Antibody substitutions against a bacterial HIT domain-containing protein

The target is a bacterial HIT domain-containing protein: MEDCIFCRIIKREIPAEIEKETENLLVFKDRSPKAPIHLLLVPKTHYRDITVADGKVWEEIRQVSSKIAKEKNLKGFRLVHNAGEAAIVPHMHVHLLAEIKADREV

The starting antibody Fv, numbered sequentially along each chain: VH: EVQLVQSGAEVKKPGASVKVSCKASGYTVSKYFTHWVRQAPGQGLEWIGGILWRFGVKVYRRKFQGRVTMTADTSTSTVYMELSSLRSEDTAVYYCARKNRRGALDVWGQGTLVTVSS VL: DVQVTQSPSSLSASVGDRVTITCRSSQSLLYRRGTNAVSWYLHKPGKAPQLLIYEASNRASGVPDRFSGSGSGTDFTLTISSLQPEDFATYYCMQHRDLKLTFGQGTKVEIK

Backbone model:
Amino acid sequence: MEDCIFCRIIKREIPAEIEKETENLLVFKDRSPKAPIHLLLVPKTHYRDITVADGKVWEEIRQVSSKIAKEKNLKGFRLVHNAGEAAIVPHMHVHLLAEIKADREV
Amino acid sequence: EVQLVQSGAEVKKPGASVKVSCKASGYTVSKYFTHWVRQAPGQGLEWIGGILWRFGVKVYRRKFQGRVTMTADTSTSTVYMELSSLRSEDTAVYYCARKNRRGALDVWGQGTLVTVSS
Amino acid sequence: DVQVTQSPSSLSASVGDRVTITCRSSQSLLYRRGTNAVSWYLHKPGKAPQLLIYEASNRASGVPDRFSGSGSGTDFTLTISSLQPEDFATYYCMQHRDLKLTFGQGTKVEIK
């Protein structure tokens, strides 16, 4: 693994506000939130992005996102994944943005 | 053109603090680690720490933990390094540098001489 | 923490000489995907350091091809095939295997 901040967060070498953990995912709060609720869903395995990840990982992200939305009674939310050069950290992660309205620009 | 431009030389007394700025142009500074490296007279390069602003990640060399703070200002594309409780051995040229996607420090500021003397 | 040690600490050489500088790491710098977390820098008094080699063996943009890097795992080498007058400087290896960076102690290349 390269000098990956998400790998270090998963190993607990960098602190994060952990929201949820499953066998294959760590979910923690974004420290520079772009919405009142802004979570990062991060596979524990270092895939650079969706283009190389196992399809089971994507399905687990969908399932965990849905569970979080139900547990927090979210009225609406947005999932965002940046792949390739659109990503700041080359470790697959999905943004969950909540407490947002439909007029929020994409 | 990608550039890092640092603030000017400083003369400080022992016990004071210094805050060195590093202004980036030609790229989005918050999306890359900015590292600080110093060279004291007669010594090699010494890493101090780094900041990845977008995710609020700060890493410091253990010997500077508690004396160094790295911050950033989004509106000015500027990263700061503040070193407190200065000692004479902190006299050095301080550099900021961008870490690229390959892990190398590919862009460097011009350096800031900090002199600590009584 | 990962330590890196350079050898030699200094050397004297003439224009046209082949120069070899080594860097040894306390831990493997080879990632599973096949890249090495080491880079080489040139530093002259009064100037900022300059990146020469990244990922052990790739020349940075604008670096003359007389500079080459090799090695993998724990042992790395910077080679200058034919020293030029502008190459008299101090050279550093740096590891970035984790988020904390480490420079070697430097190798001063002097004219003689």
């Amino acid at each position: 693994m390269e000098d990956c901040i998400f790998c270090r967060i998963i190993k607990r070498e960098i602190p994060a506000e952990i929201e949820k953990e499953t066998e294959n995912l760590l979910v923690f709060k974004d420290r520079s939130p772009k919405a009142p609720i802004h979570l990062l869903l991060v596979p524990k395995t270092h895939y650079r992005d969706i283009t190389v990840a196992d399809g089971k990982v994507w399905e687990e992200i969908r399932q965990v996102s849905s569970k979080i939305a139900k547990e927090k009674n979210l009225k609406g939310f947005r999932l965002v994944h940046n792949a390739g050069e659109a990503a700041i950290v080359p470790h697959m992660h999905v943004h969950l943005l909540a407490e947002i309205k439909a007029d929020r620009e994409v | 053109e990608v550039q890092l431009v640092q603030s000017g030389a400083e003369v400080k007394k022992p016990g004071a603090s210094v805050k060195v700025s590093c202004k980036a142009s030609g790229y989005t500074v918050s999306k890359y680690f900015t590292h600080w490296v110093r060279q004291a007279p007669g010594q090699g390069l010494e890493w101090i720490g780094g900041i990845l602003w977008r995710f609020g990640v700060k890493v410091y060399r253990r010997k500077f933990q508690g004396r160094v703070t790295m911050t950033a200002d989004t509106s000015t594309s500027t990263v700061y390094m503040e070193l407190s409780s200065l000692r004479s051995e902190d006299t050095a040229v301080y550099y900021c540098a961008r870490k690229n996607r390959r892990g190398a420090l590919d862009v460097w500021g011009q350096g800031t001489l900090v002199t600590v003397s009584s | 923490d990962v330590q890196v040690t350079q050898s030699p600490s200094s050397l004297s050489a003439s224009v046209g000489d082949r120069v070899t500088i080594t860097c040894r790491s306390s831990q493997s710098l080879l990632y599973r995907r096949g890249t090495n977390a080491v880079s080489w820098y040139l530093h002259k008094p009064g100037k900022a350091p300059q990146l020469l080699i990244y990922e052990a063996s790739n020349r940075a943009s604008g670096v003359p091809d007389r500079f080459s890097g090799s090695g993998s795992g724990t042992d790395f080498t910077l080679t200058i095939s034919s020293l030029q007058p502008e190459d008299f400087a101090t050279y550093y290896c740096m590891q970035h295997r984790d988020l904390k960076l480490t420079f070697g102690q430097g190798t001063k290349v002097e004219i003689k």

All structures and binding outcomes described here are computed predictions, not measurements.

Trial 1. What does heavy-chain Leu52Gln do together with light-chain Tyr31Asn/Leu99Lys?

Prediction: The variant greatly underperforms the starting design in silico, so the start remains the incumbent. No reliable complex emerges. Light-chain Leu99, in CDR-L3, originally rests against target Asp3, Ile5 and Arg8, while the other two residues only graze the target. Lysine beside Arg8 may be repelled, but its effect is not isolated.

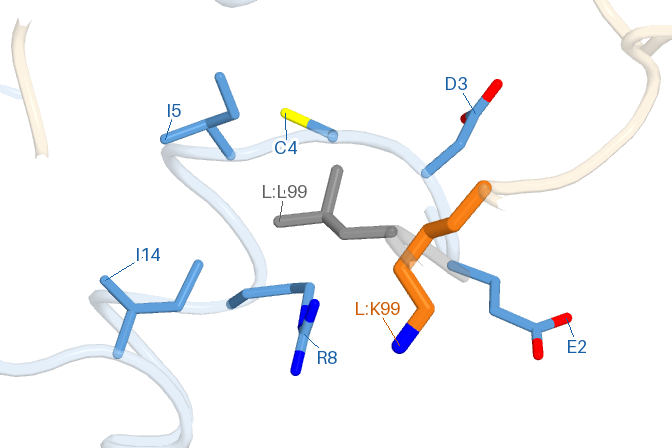
Light-chain Leu99Lys, old side chain gray and new orange, with target Asp3, Ile5 and Arg8 in blue. Throughout, dashed lines are the polar contacts of just the one model drawn; the text counts only contacts that most of the models share.

Trial 2. How does heavy-chain Lys99Tyr, in CDR-H3, fare?

Prediction: Expected affinity is about the same, and the incumbent stays. Neither side chain touches the target consistently, which may explain why exchanging a charge for a ring matters little.

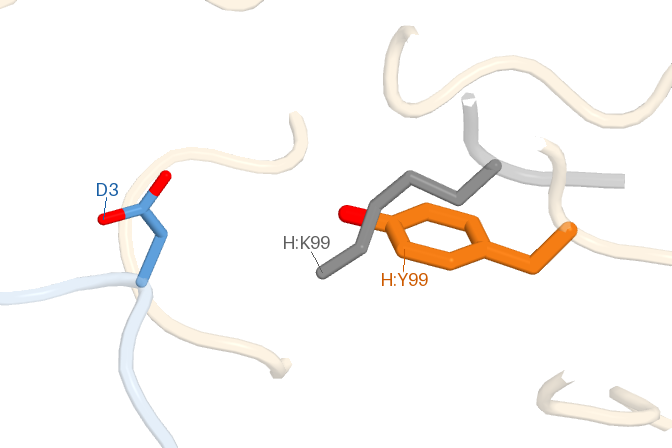
Heavy-chain Lys99Tyr with target Asp3.

Trial 3. What follows from heavy-chain Trp53Leu/Arg101Gln plus light-chain His96Val?

Prediction: This design is far less likely to bind, by the model, and is dropped. The original residues make only glancing contact: Trp53 with target Ser32, Arg101 with target Ala87 and Ile88, and His96 with target Asp3. The variant cannot be placed reliably, and such faint contacts do not explain why.

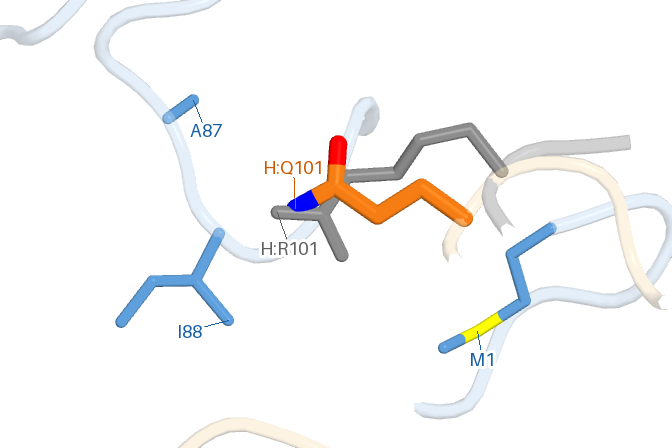
Heavy-chain Arg101Gln with target Met1, Ala87 and Ile88.

Trial 4. What does heavy-chain Arg101Gly, in CDR-H3, do alone?

Prediction: It is expected to reduce affinity sharply and is not kept. Arginine only brushes target Ala87 and Ile88, yet glycine leaves no dependable binding arrangement. Its flexibility might unsettle the loop.

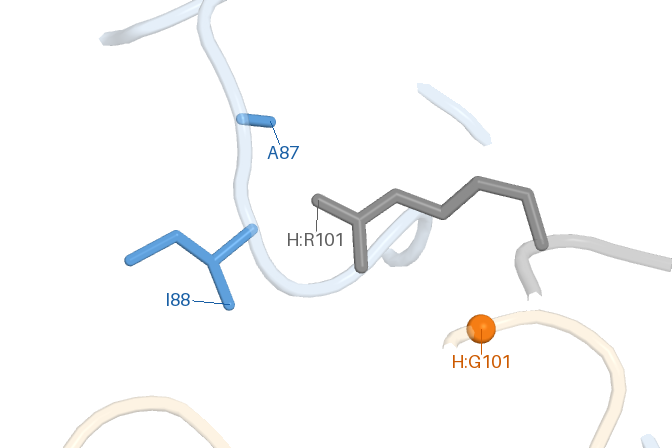
Heavy-chain Arg101Gly with target Ala87 and Ile88.

Trial 5. How does heavy-chain Arg54Thr/Phe55Leu with light-chain Arg97Glu compare?

Prediction: It is a much poorer predicted binder, and the incumbent stands. In CDR-H2, Arg54 originally forms a salt bridge with target Asp30, and Phe55 nestles among target Ile5, Phe6, Leu40, Ile88 and Val89. Light-chain Arg97 skims target Glu2 and Asp3. No convincing complex remains. The lost bridge, an underfilled hydrophobic patch and repulsion between acids could each contribute.

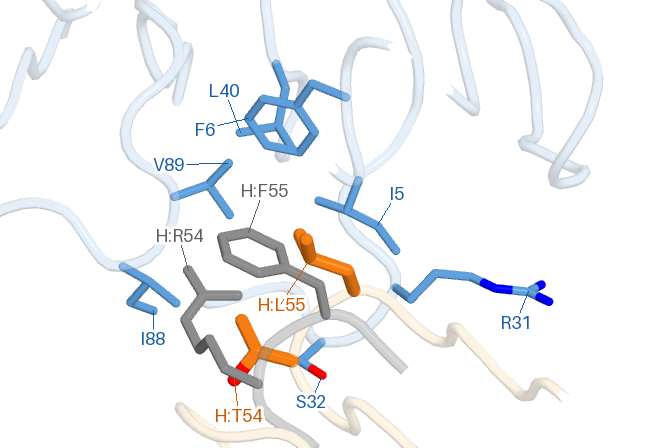
Heavy-chain Arg54Thr/Phe55Leu with target Ile5, Phe6, Ser32, Leu40, Ile88 and Val89.

Trial 6. What is the effect of heavy-chain Arg54Lys?

Prediction: It is predicted to diminish binding greatly and is discarded. Besides pairing with target Asp30, arginine makes a backbone hydrogen bond to target Ser32 and leans on target Ile88. Lysine keeps the charge but yields no trustworthy complex, suggesting that positive charge alone is insufficient.

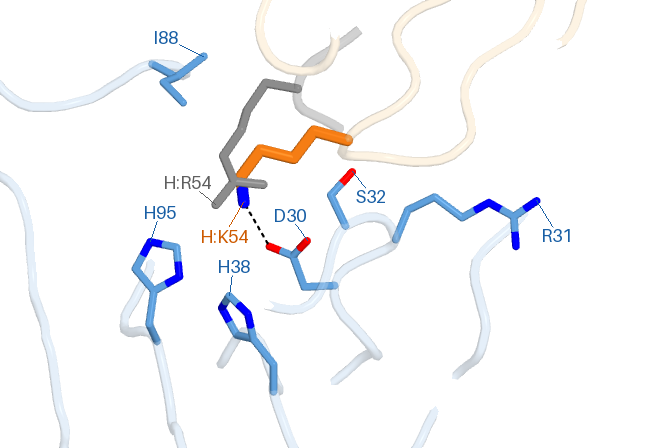
Heavy-chain Arg54Lys with target Asp30, Ser32 and Ile88.

Trial 7. What is the effect of heavy-chain Arg54Tyr?

Prediction: This variant outperforms the incumbent in silico and replaces it. Tyrosine gives up the bonds to target Asp30 and Ser32, keeps contact with target Ile88, and lies against target Lys34, to which it makes a backbone hydrogen bond. Heavy-chain Phe55 also gains contact with target His95. A broad, flat group, which arginine and tyrosine share and lysine lacks, may matter more than the salt bridge.

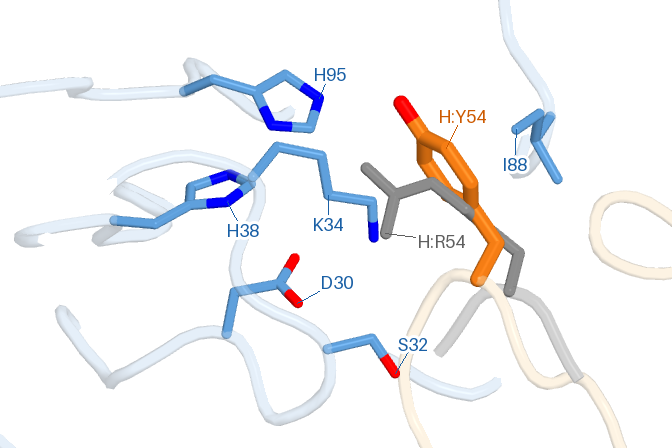
Heavy-chain Arg54Tyr with target Asp30, Ser32, Lys34 and Ile88.

Trial 8. What happens with heavy-chain Trp53Glu/Phe55Ser and light-chain Tyr31Asn?

Prediction: Binding becomes far less likely, by the model, so the incumbent holds. Beforehand, Trp53 touches target Ser32 and makes a backbone hydrogen bond to it, Phe55 fills the hydrophobic patch, and Tyr31 meets target Glu2 and Asp3. Afterward, the antibody has no reliable placement. Small, polar serine probably suits that patch poorly, though all three substitutions may contribute.

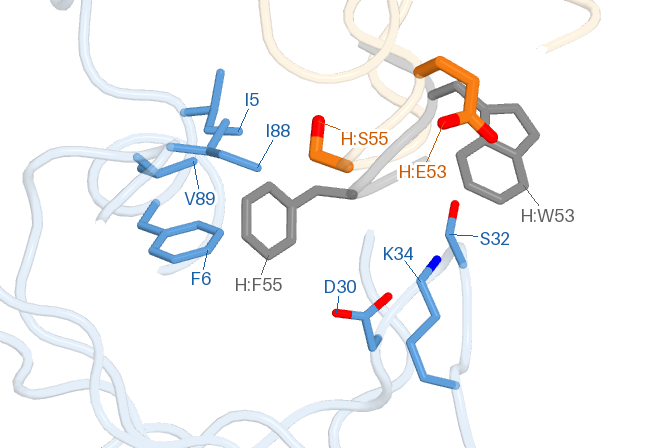
Heavy-chain Trp53Glu/Phe55Ser with target Ile5, Phe6, Ser32, Ile88 and Val89.

Trial 9. What happens with heavy-chain Phe33Trp and light-chain Tyr31Asn/Val38Leu?

Prediction: The combination is expected to enhance affinity greatly and becomes the incumbent. In CDR-H1, Trp33 keeps phenylalanine's contact with target Ile5, using a larger ring system. In CDR-L1, Asn31 gives up tyrosine's contacts with target Glu2 and Asp3, and position 38 has no consistent contact either way. Light-chain Arg32 gains contact with target His46, while light-chain Arg33 loses its salt bridge to target Glu2. Fuller coverage of Ile5 or a resettled loop could be responsible, but no single substitution can be credited.

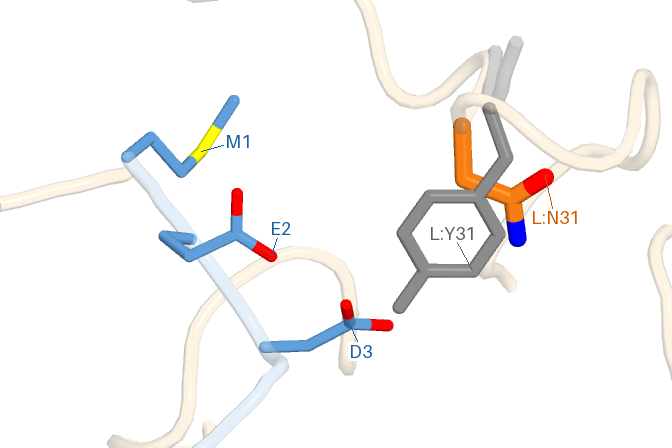
Light-chain Tyr31Asn with target Met1, Glu2 and Asp3.

Trial 10. How does heavy-chain Trp53Ile with light-chain Arg32Ser/Arg97Tyr fare?

Prediction: It underperforms in silico and is set aside. Ile53 preserves the backbone hydrogen bond to target Ser32. Tyr97 still touches target Met1 and adds a backbone-to-backbone hydrogen bond with target Asp3. Light-chain Ser32, however, offers only a hydrogen bond to target Glu2, where arginine forms a salt bridge and also bonds to target His46. Losing that reach and charge is a plausible, unisolated cause.

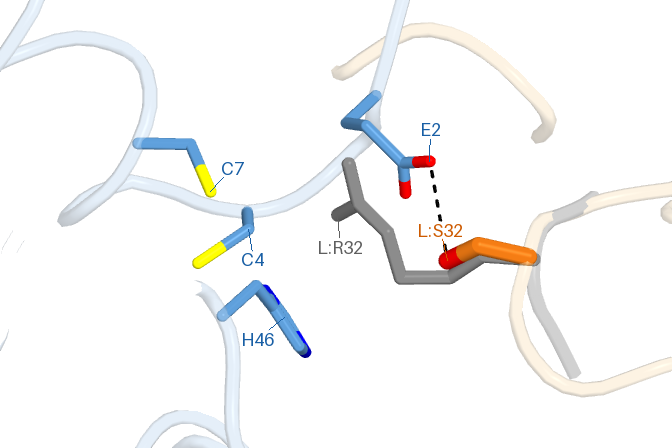
Light-chain Arg32Ser with target Glu2 and His46.

Trial 11. What does heavy-chain Tyr54Asp do?

Prediction: It gives a far poorer predicted binder, so tyrosine stays. Aspartate gains a salt bridge with target Lys34 and backbone hydrogen bonds with target Ser32, but loses the ring's packing against target Lys34 and Ile88. Again, a broad packing surface appears to count for more than charge pairing.

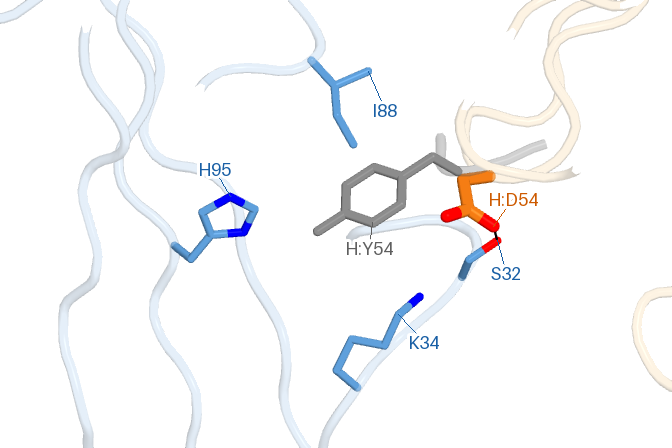
Heavy-chain Tyr54Asp with target Ser32, Lys34 and Ile88.

Trial 12. What does heavy-chain Trp53Ala do?

Prediction: It is predicted to boost binding and joins the incumbent. The backbone hydrogen bond to target Ser32 gives way to a faint touch, so contacts do not explain the gain. Removing bulk might help CDR-H2 settle. Leucine, glutamate and isoleucine appear here only alongside other substitutions, leaving their individual effects unknown.

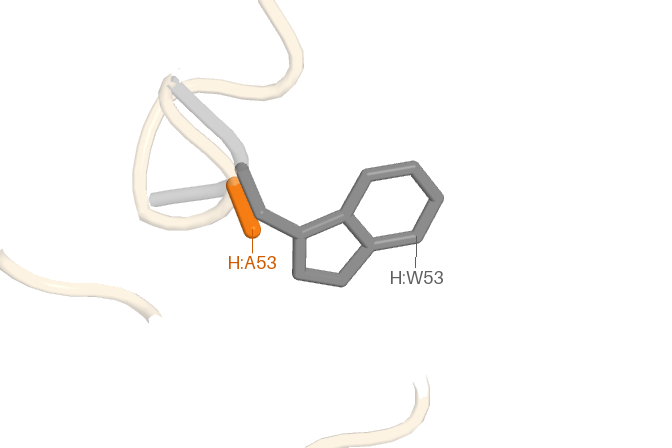
Heavy-chain Trp53Ala, with no target residue near enough to draw.

Trial 13. What follows from heavy-chain Arg101Lys plus light-chain Ser28Gly/Arg97Leu?

Prediction: The set is expected to reduce affinity and is not adopted. Lys101 grazes target Ile88 as arginine does, and Gly28 loses a marginal contact with target Met1. Leu97 forfeits the salt bridge to target Asp3 and close contact with Met1. Light-chain Gln27 also leaves Met1, and light-chain Asp98 and Leu99 lose hydrogen bonds to the target Glu2 backbone. A looser hold on the target's acidic N-terminus is the likely cost.

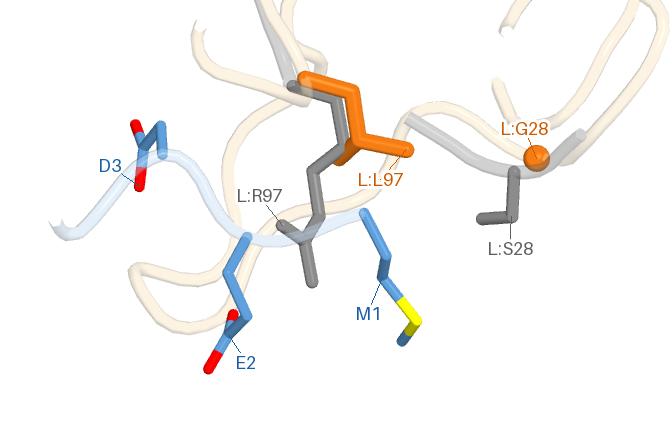
Light-chain Ser28Gly/Arg97Leu with target Met1, Glu2 and Asp3.

Trial 14. How does heavy-chain Gly56His, in CDR-H2, compare?

Prediction: It underperforms by a wide margin in silico, and glycine remains. Histidine rests against target Arg31 in place of glycine's backbone hydrogen bond. Heavy-chain Tyr54 trades its bond to target Lys34 for bonds to target Asp30 and Ser32, while heavy-chain Trp33 and Phe55 lose contact with target Ile5 and His93, respectively. The added side chain seems to displace the loop.

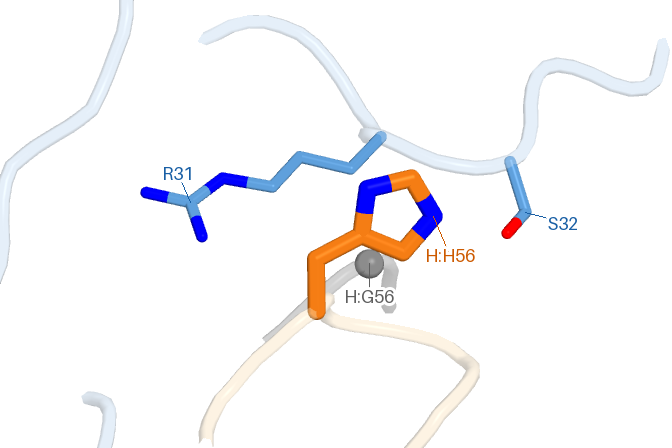
Heavy-chain Gly56His with target Arg31 and Ser32.

Trial 15. What happens with heavy-chain Trp33Phe and light-chain His96Thr/Arg97Tyr?

Prediction: The variant is less likely to bind, by the model, and the incumbent stays. Phe33 still meets target Ile5, and position 96 still skims target Asp3. Tyr97 lies against target Met1 and Glu2 but exchanges the Asp3 salt bridge for a backbone hydrogen bond. Heavy-chain Lys99 now pairs with Asp3, and light-chain Arg32 adds contacts with Glu2. Meanwhile, light-chain Val2 and Gln27 leave Met1, and light-chain Asp98 loses its Glu2 bond. These losses may outweigh the gains, though no substitution is isolated.

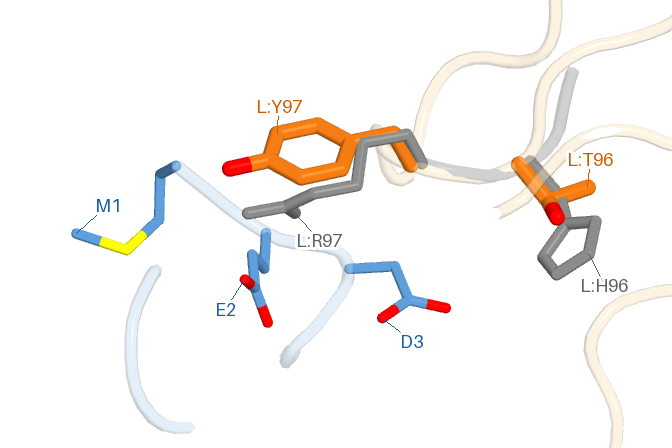
Light-chain His96Thr/Arg97Tyr with target Met1, Glu2 and Asp3.

The best design carries heavy-chain Phe33Trp/Trp53Ala/Arg54Tyr and light-chain Tyr31Asn/Val38Leu, and is a far better predicted binder than the start, with a confidently modelled interface: VH: EVQLVQSGAEVKKPGASVKVSCKASGYTVSKYWTHWVRQAPGQGLEWIGGILAYFGVKVYRRKFQGRVTMTADTSTSTVYMELSSLRSEDTAVYYCARKNRRGALDVWGQGTLVTVSS VL: DVQVTQSPSSLSASVGDRVTITCRSSQSLLNRRGTNALSWYLHKPGKAPQLLIYEASNRASGVPDRFSGSGSGTDFTLTISSLQPEDFATYYCMQHRDLKLTFGQGTKVEIK

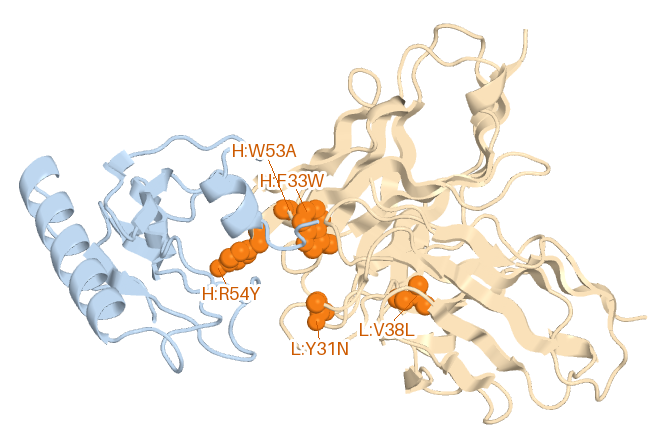
The final complex, target pale blue and antibody pale orange, with side chains that differ from the start as orange spheres.

For this target, the predictions favor an aromatic heavy-chain core: Phe55 in the hydrophobic patch around target Ile5, Phe6 and Ile88, Tyr54 against target Lys34 and Ile88, and Trp33 on target Ile5, although Trp33 is tested only in combinations. They also favor small heavy-chain neighbors, Ala53 and Gly56, and keeping heavy-chain Arg101.

On the light chain, they favor Arg32 and Arg97 opposite target Glu2 and Asp3, acidic Asp98 opposite target Arg8, and hydrophobic Leu99 against target Ile5, on the evidence of contacts and combined substitutions. They disfavor lysine or aspartate at heavy-chain 54, histidine at heavy-chain 56, glycine at heavy-chain 101, and combinations that shrink heavy-chain Phe55 or remove those light-chain arginines.